# Nanobody mutations against a Halomonas phage tail assembly protein

The target was a phage tail assembly protein from Halomonas, possibly a single domain of it.

Target sequence: MDEHGTPEYLTYSGDGHCDIELDRMVTLASGVEVGALRMREPTVEDQVRHDEAKGSEAAKEIATMAHLCEMSPDDIKRLPLKSYKRLQEAYQGFLL

Starting nanobody: QVQLQESGGGLVQPGGSLRLSCAASGLTFSIKAMGWFRQAPGKEREFVAMIFRRTGLTDYADSVKGRFTISRDNGKNTVYLQMDSLKPEDTAVYYCAAGSYLSQYYREPERYDSWGQGTQVTVSS

Here is the predicted structure of the unmutated complex.
Amino acid sequence: MDEHGTPEYLTYSGDGHCDIELDRMVTLASGVEVGALRMREPTVEDQVRHDEAKGSEAAKEIATMAHLCEMSPDDIKRLPLKSYKRLQEAYQGFLL
Amino acid sequence: QVQLQESGGGLVQPGGSLRLSCAASGLTFSIKAMGWFRQAPGKEREFVAMIFRRTGLTDYADSVKGRFTISRDNGKNTVYLQMDSLKPEDTAVYYCAAGSYLSQYYREPERYDSWGQGTQVTVSS
């Protein structure tokens, strides 16, 4: 946590993005390794898309995270849970 | 603004080694990642290696894995590229790059907002 209550691995920018640092290199579905992700701020349209999507709540959340990070649902499914938790924290930080 | 200064290029025989350095100055607190790209005559600029500033995680192009090592000086804004087992195909101008934001697309040169002037590496056959 920094002095503002934001985890040190999250950086929110003035242009509506959050940089999410990972604790390890992770391999995406394409085989590409990455050490960071970038999430855009969710909009009402994103919430509507989520609410109207079909599937389990878990599948809908994964699809939303994928869309916000310009990734595929398969990319998200391959993340370690620790990395996925960071995406959830980044998303919640936009709502505060 | 961030300024980058490369050094350490030169002429080397195949199988030889070189060590490149890149020193950053200016608004260096904004740097989130630093890396190296190269451009051979008649070719597009290609990714070589990068290091995430806070975590120290690294990544490499497949063509240099096991031969090149990126590192940094602790507490300073200098990165190094140790190049071992050099081949004629490594001949290129090597550019240092720094980025002020992160994403999964860090192998793309467009994700870096500061660049050095380049240093020539020539591996003569």
């Amino acid at each position: 946590m920094d002095e503002h209550g934001t985890p040190e691995y999250l950086t929110y920018s003035g242009d509506g993005h959050c940089d999410i640092e990972l604790d390890r290199m992770v391999t995406l579905a394409s085989g590409v390794e990455v050490g960071a992700l970038r999430m855009r701020e969710p909009t009402v349209e994103d919430q509507v898309r989520h609410d109207e999507a079909k599937g389990s709540e878990a599948a809908k959340e994964i699809a939303t995270m994928a869309h916000l990070c310009e990734m595929s649902p398969d990319d998200i499914k391959r993340l370690p849970l620790k990395s996925y938790k960071r995406l959830q924290e980044a998303y919640q930080g936009f709502l505060l | 603004q961030v300024q980058l200064q490369e050094s350490g290029g030169g002429l080397v025989q195949p199988g030889g080694s070189l060590r490149l350095s890149c020193a950053a100055s200016g608004l260096t607190f904004s740097i989130k990642a630093m890396g190296w790209f190269r451009q051979a005559p008649g070719k597009e600029r290609e990714f070589v290696a990068m290091i995430f500033r806070r975590t120290g995680l690294t990544d490499y192009a497949d063509s240099v894995k096991g031969r090149f090592t990126i590192s940094r000086d602790n507490g300073k804004n200098t990165v190094y590229l140790q190049m071992d087992s050099l081949k004629p195909e490594d001949t290129a101008v090597y550019y240092c790059a720094a980025g002020s934001y992160l994403s999964q697309y860090y192998r793309e040169p467009e994700r870096y907002d500061s660049w050095g002037q380049g240093t020539q590496v020539t591996v003569s056959s």

The site centred on target strands carrying Thr11, Asp19, Glu21 and much of Glu33 to Arg38, together with nearby loop residues, including Glu8, Met25 and Glu70. Residues are numbered sequentially along each chain, without an antibody numbering scheme. All structures and binding outcomes were computed, and none was measured. Each step was made on, and compared with, the best design so far.

## 1. Tyr106Trp

Binder Tyr106, in CDR3, rested against target Val34 and hydrogen-bonded to the Glu33 backbone. Tryptophan came out behind in the prediction. The complex could not be modelled reliably; the larger ring may have fitted poorly along this strand.

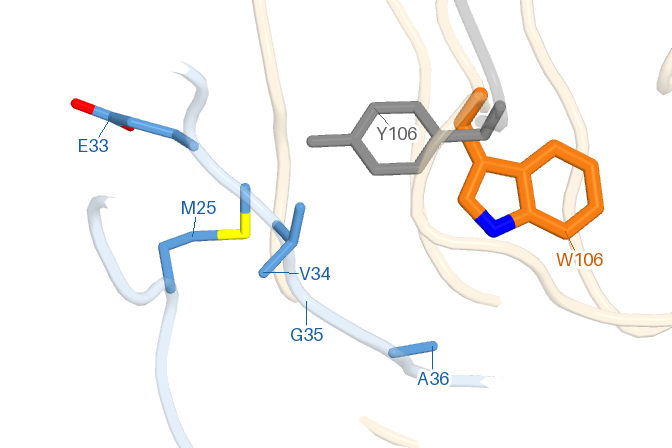
Tyr106Trp near target Glu33 and Val34, with the old side chain gray, the new one orange and target residues blue. Here and below, any dashes link polar atoms that lie close in one sampled model; the text counts only contacts that most of the models share.

## 2. Asp59Trp

In CDR2, Asp59 touched target Met25 and lay near the like-charged Glu33. The mutant finished far behind in the prediction, with no dependable binding geometry. Any relief of repulsion was perhaps outweighed by tryptophan's bulk.

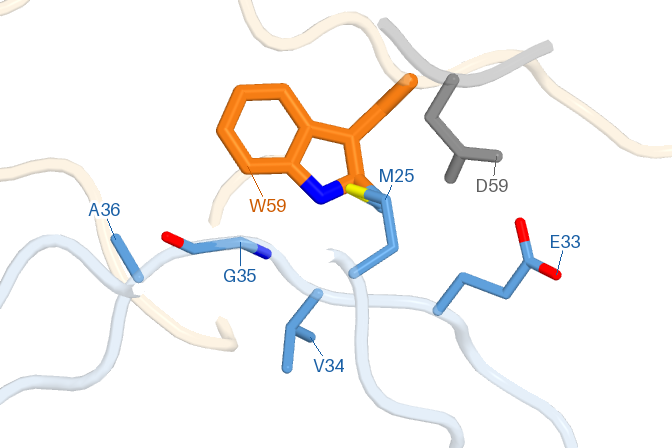
Asp59Trp beside target Met25 and Glu33.

## 3. Arg54Lys and Tyr101Phe

CDR2 Arg54 contacted target Glu8 and Tyr9 and formed a salt bridge with Glu21, although it lay near the positive Arg86. CDR3 Tyr101 leaned on target Arg38. Despite being conservative, the pair came out far behind in the prediction. Its placement was uncertain, and the effects of losing the guanidinium and the hydroxyl could not be separated.

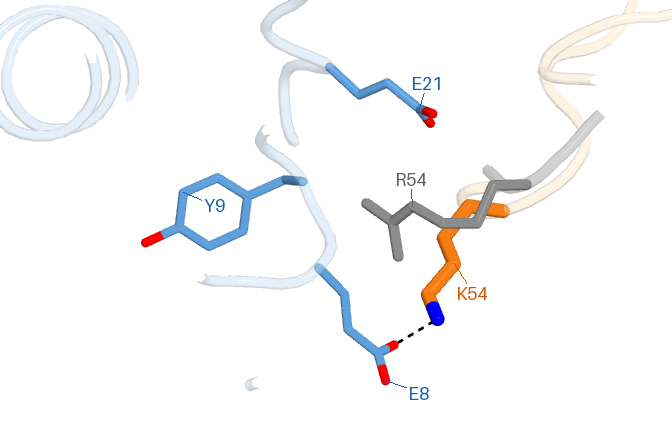
Arg54Lys with target Glu8, Tyr9 and Glu21.

## 4. Lys32Leu and Ser103Glu

CDR1 Lys32 hydrogen-bonded to target Thr11, and CDR3 Ser103 sat against target Arg38. The prediction put this variant far behind, without a credible docked structure. Leucine's side chain cannot hydrogen-bond, and glutamate may have been too large despite complementing Arg38 in charge; either could have been responsible.

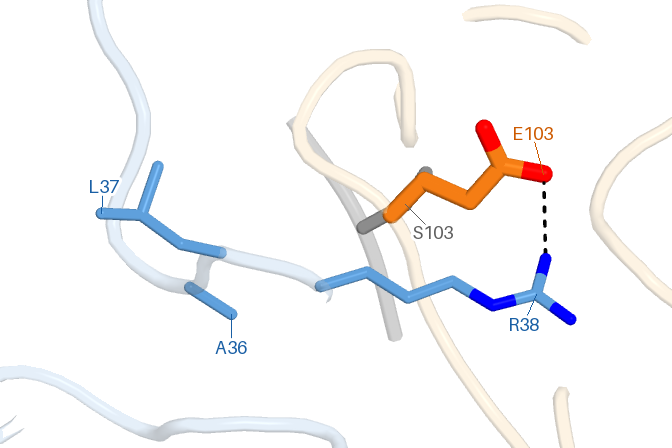
Ser103Glu near target Ala36, Leu37 and Arg38.

## 5. Leu102Val

CDR3 Leu102 lay against target Asp19, Glu21 and Ala36, with its backbone hydrogen-bonded to Asp19. Valine came out ahead in the prediction and was carried forward. It kept these interactions except the Glu21 contact, while binder Tyr105, previously bonded to the backbone of target Glu70, gained a hydrogen bond to its side chain. The shorter residue may have let the loop settle differently.

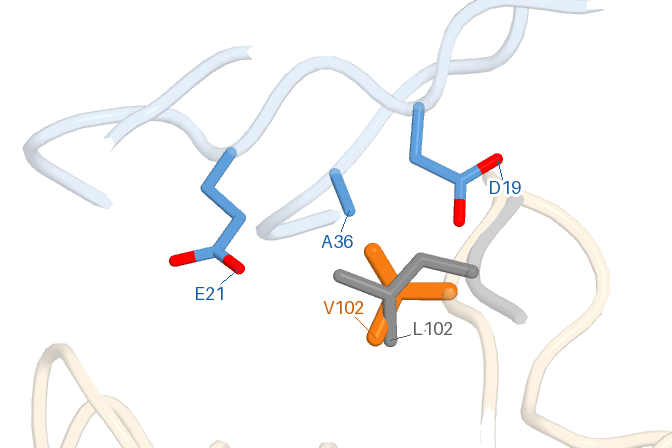
Leu102Val among target Asp19, Glu21 and Ala36.

## 6. Ser103Thr

Binder Ser103, next to target Arg38, was changed on its own. Threonine fell far behind in the prediction and yielded no trustworthy complex. Since it retains a hydroxyl, its extra methyl group probably crowded the site or disturbed the loop.

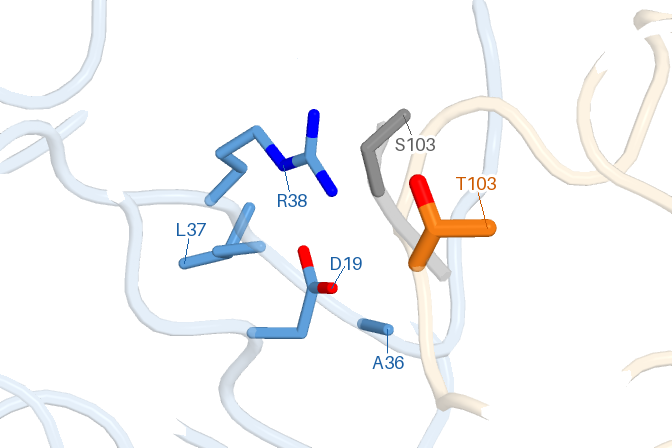
Ser103Thr near target Asp19, Ala36 and Arg38.

## 7. Tyr101Asn

Binder Tyr101 had its side chain against target Arg38. With asparagine, the design moved ahead in the prediction and became the best so far. Asn101 hydrogen-bonded to Arg38, suggesting that a compact polar partner suited this charged residue better than an aromatic ring.

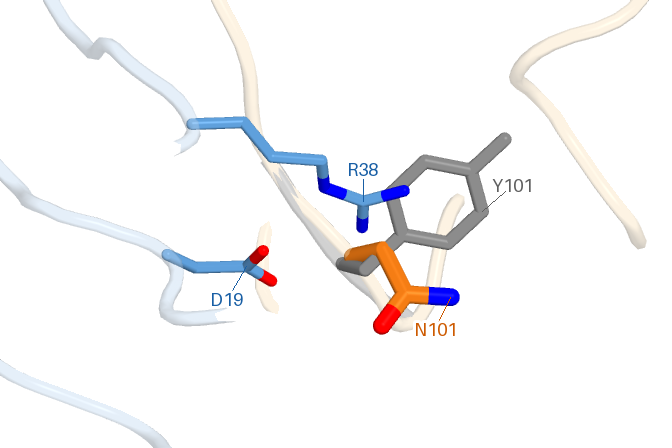
Tyr101Asn with target Asp19 and Arg38.

## 8. Tyr105Arg

CDR3 Tyr105 hydrogen-bonded to target Glu70. Arginine came out far behind in the prediction, and its position on the target was unresolved. A salt bridge was chemically possible, but a flexible chain may have been a poor substitute for a hydroxyl held on a rigid ring.

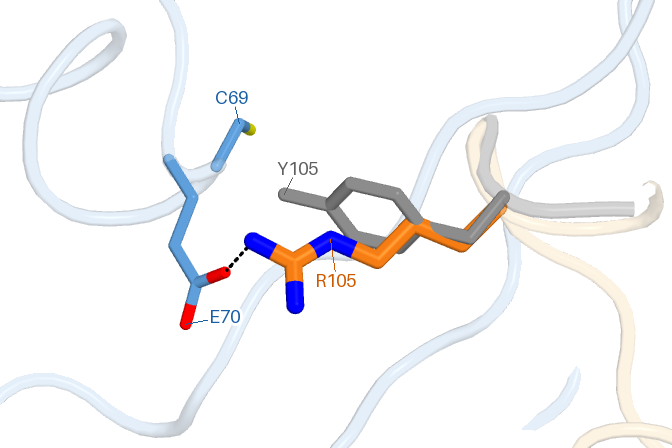
Tyr105Arg near target Cys69 and Glu70.

## 9. Val102His and Ser103Ile

Binder Val102 touched target Asp19 and Ala36 and bonded to Asp19 through its backbone; Ser103 adjoined target Arg38. In the prediction, the double mutant landed far behind. No reliable arrangement emerged. Isoleucine branches as threonine does, so it may have repeated the problem of step 6, though histidine could also have contributed.

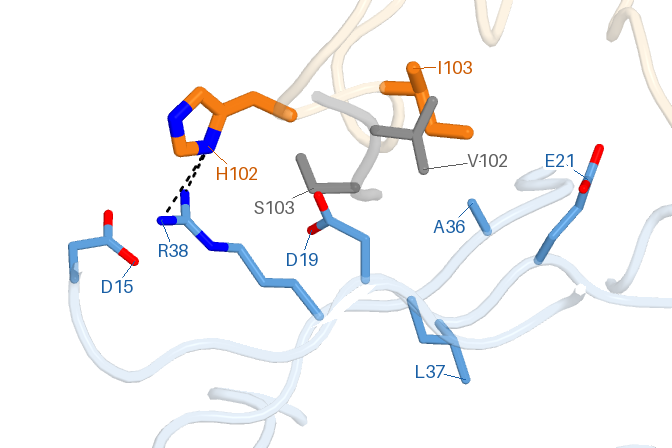
Val102His and Ser103Ile near target Asp19, Glu21, Ala36 and Arg38.

## 10. Phe29Ser and Thr58Ala

CDR1 Phe29 had no consistent target contact, and CDR2 Thr58 only grazed target Met25. The pair came out behind in the prediction. Ser29 likewise stayed clear and Ala58 still grazed Met25. Elsewhere, binder Lys32 gained packing against target Thr11, while Val102 lost its packing against Asp19 and Ala36. The original residues may have supported the loops indirectly.

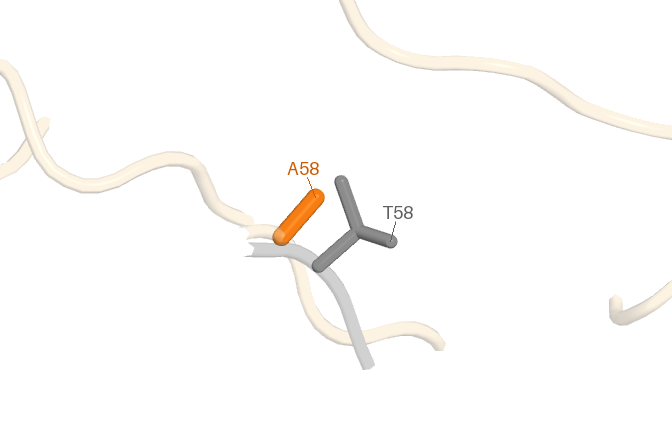
Thr58Ala, with no target residue close enough to be drawn.

## 11. Val102Leu and Tyr106Gln

Binder Val102 contacted target Asp19 and Ala36, while Tyr106 met Val34 and the Glu33 backbone. Together, the mutations came out ahead in the prediction, and both were kept. Leu102 regained the Glu21 contact. Gln106 preserved tyrosine's interactions and added a hydrogen bond to the target Gly35 backbone. Binder Asn101 lost its bond to Arg38, and binder Arg107 lost one to the Glu33 backbone. Glutamine's amide plausibly suited the exposed backbone, but neither mutation was isolated in this background.

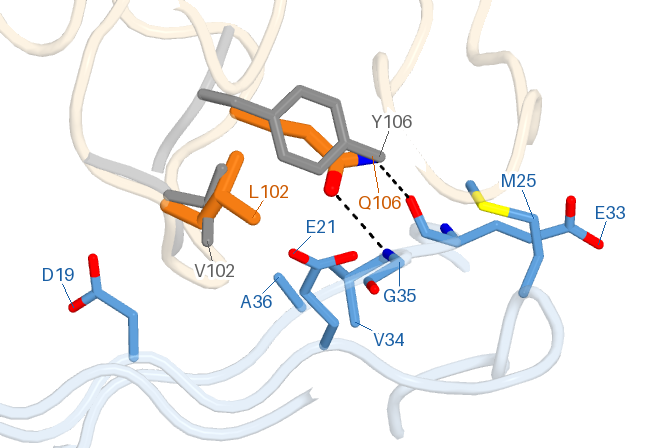
Val102Leu and Tyr106Gln with target Asp19, Glu21 and Glu33 to Ala36.

## 12. Leu57Asn and Leu102Ile

CDR2 Leu57 rested on target Arg24 and Met25, and Leu102 on Asp19, Glu21 and Ala36. This combination dropped far behind in the prediction. Asn57 kept the same neighbours, but Ile102 only brushed Asp19 and Ala36 and lacked the backbone hydrogen bond. Binder Phe52 gained contact with Glu21 as Arg54 lost packing there, and Lys32 lost its Thr11 bond. Either a poorer fit at 102 or added polarity at 57 could have shifted the interface.

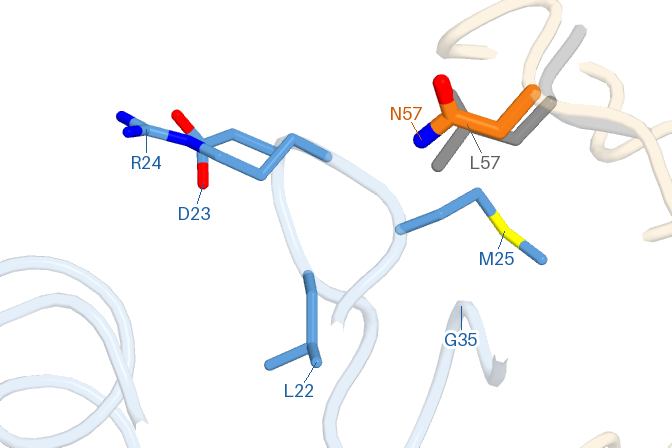
Leu57Asn beside target Arg24 and Met25.

## 13. Lys32Ile and Arg54Tyr

Binder Lys32 bonded to target Thr11, and Arg54 now formed salt bridges with both Glu8 and Glu21. The prediction left the mutant far behind and gave no convincing complex. Removing positive charge opposite an acidic surface was a likely cause, although the individual contributions were unknown.

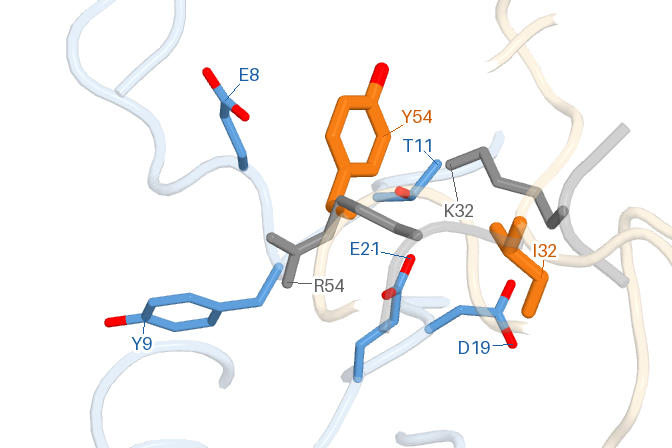
Arg54Tyr and Lys32Ile near target Glu8, Thr11 and Glu21.

## 14. Tyr105Asn

Binder Tyr105 still hydrogen-bonded to target Glu70. Asparagine came out far behind in the prediction. It made no lasting contact with the target and was probably too short. Taken with step 8, this suggested that both reach and shape mattered.

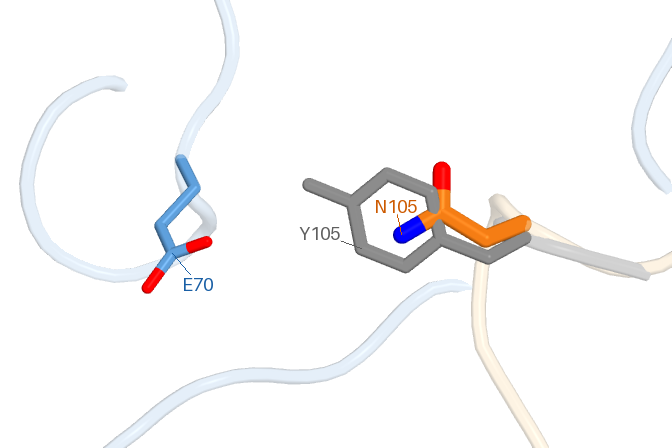
Tyr105Asn with target Glu70.

## 15. Arg54Gln

Binder Arg54, salt-bridged to target Glu8 and Glu21, was replaced alone. The design ended far behind in the prediction. Gln54 made only marginal contact with Glu21, and binder Lys32 lost its bond to Thr11. The salt bridges apparently outweighed any repulsion from target Arg86.

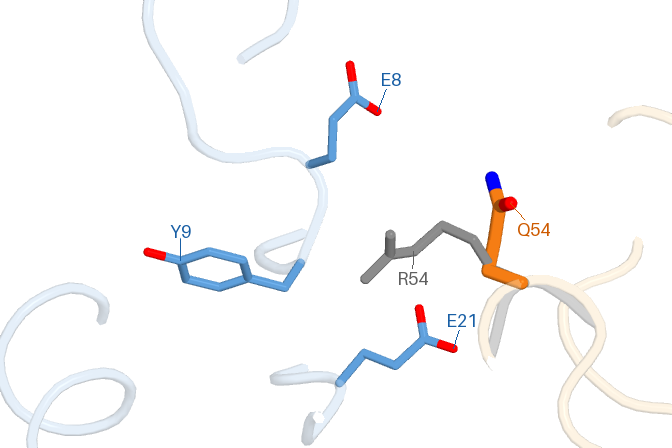
Arg54Gln near target Glu8, Tyr9 and Glu21.

## 16. Leu57Trp

Binder Leu57 lay across target Arg24 and Met25. Tryptophan came out behind in the prediction. It additionally reached Asp23 and Gly35, but binder Phe52 exchanged its Ala36 contact for Met25, Arg54 lost packing against Glu21, and Asp59 left Met25. The large ring seemed to gain contact by displacing its neighbours.

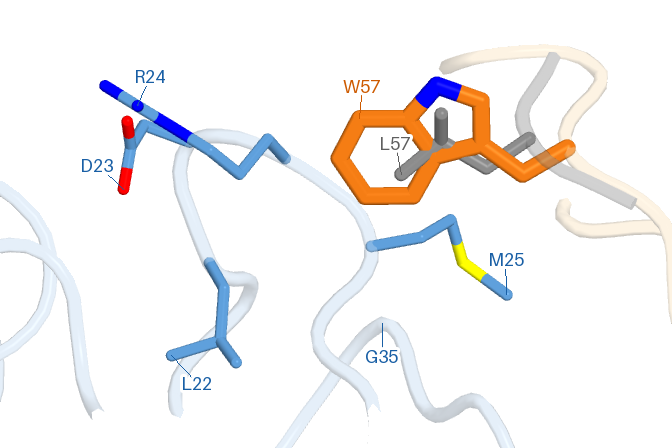
Leu57Trp with target Asp23, Arg24, Met25 and Gly35.

## The final design and what the target favors

The best design overall came from step 11. It differed from the start by Tyr101Asn and Tyr106Gln and came out far ahead of it in the prediction, with moderate confidence in the modelled interface.

Final nanobody: QVQLQESGGGLVQPGGSLRLSCAASGLTFSIKAMGWFRQAPGKEREFVAMIFRRTGLTDYADSVKGRFTISRDNGKNTVYLQMDSLKPEDTAVYYCAAGSNLSQYQREPERYDSWGQGTQVTVSS

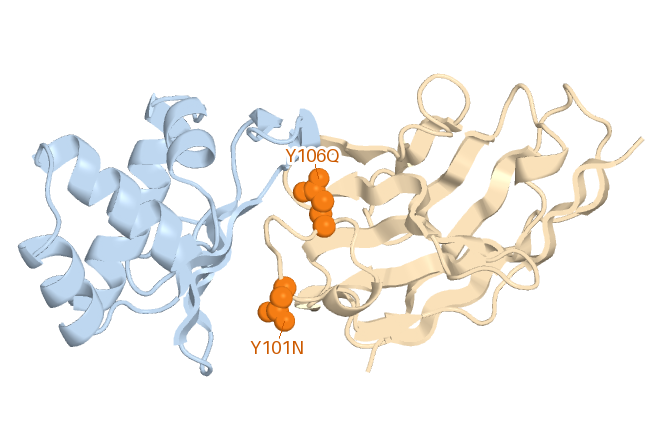
The final complex, with the target pale blue, the binder pale orange and side chains that differ from the start as orange spheres.

The predictions favored a CDR3 fitted closely along the target strand from Glu33 to Arg38. Binder Gln104, never mutated, touched Val34 and Leu37 and hydrogen-bonded to the backbones of Ala36, Arg38 and Cys69. Around it, the preferred binder residues were leucine or valine at 102, with the backbone bonded to target Asp19, a small serine at 103, and tyrosine at 105 to reach Glu70. Asparagine was favored over tyrosine at 101, although its Arg38 bond did not persist. Glutamine at 106, tested only alongside Leu102, offered hydrogen bonds to the target backbone.

Outside CDR3, the predictions favored arginine at 54 facing target Glu8 and Glu21, and leucine at 57 against Arg24 and Met25. The unchanged Phe52 covered Gly35 and Ala36, and Lys32 bonded to Thr11, though it was only ever replaced in pairs. The predictions argued against tryptophan at 57, 59 or 106, branching at 103, neutralizing 54, and exchanging Tyr105 for arginine or asparagine.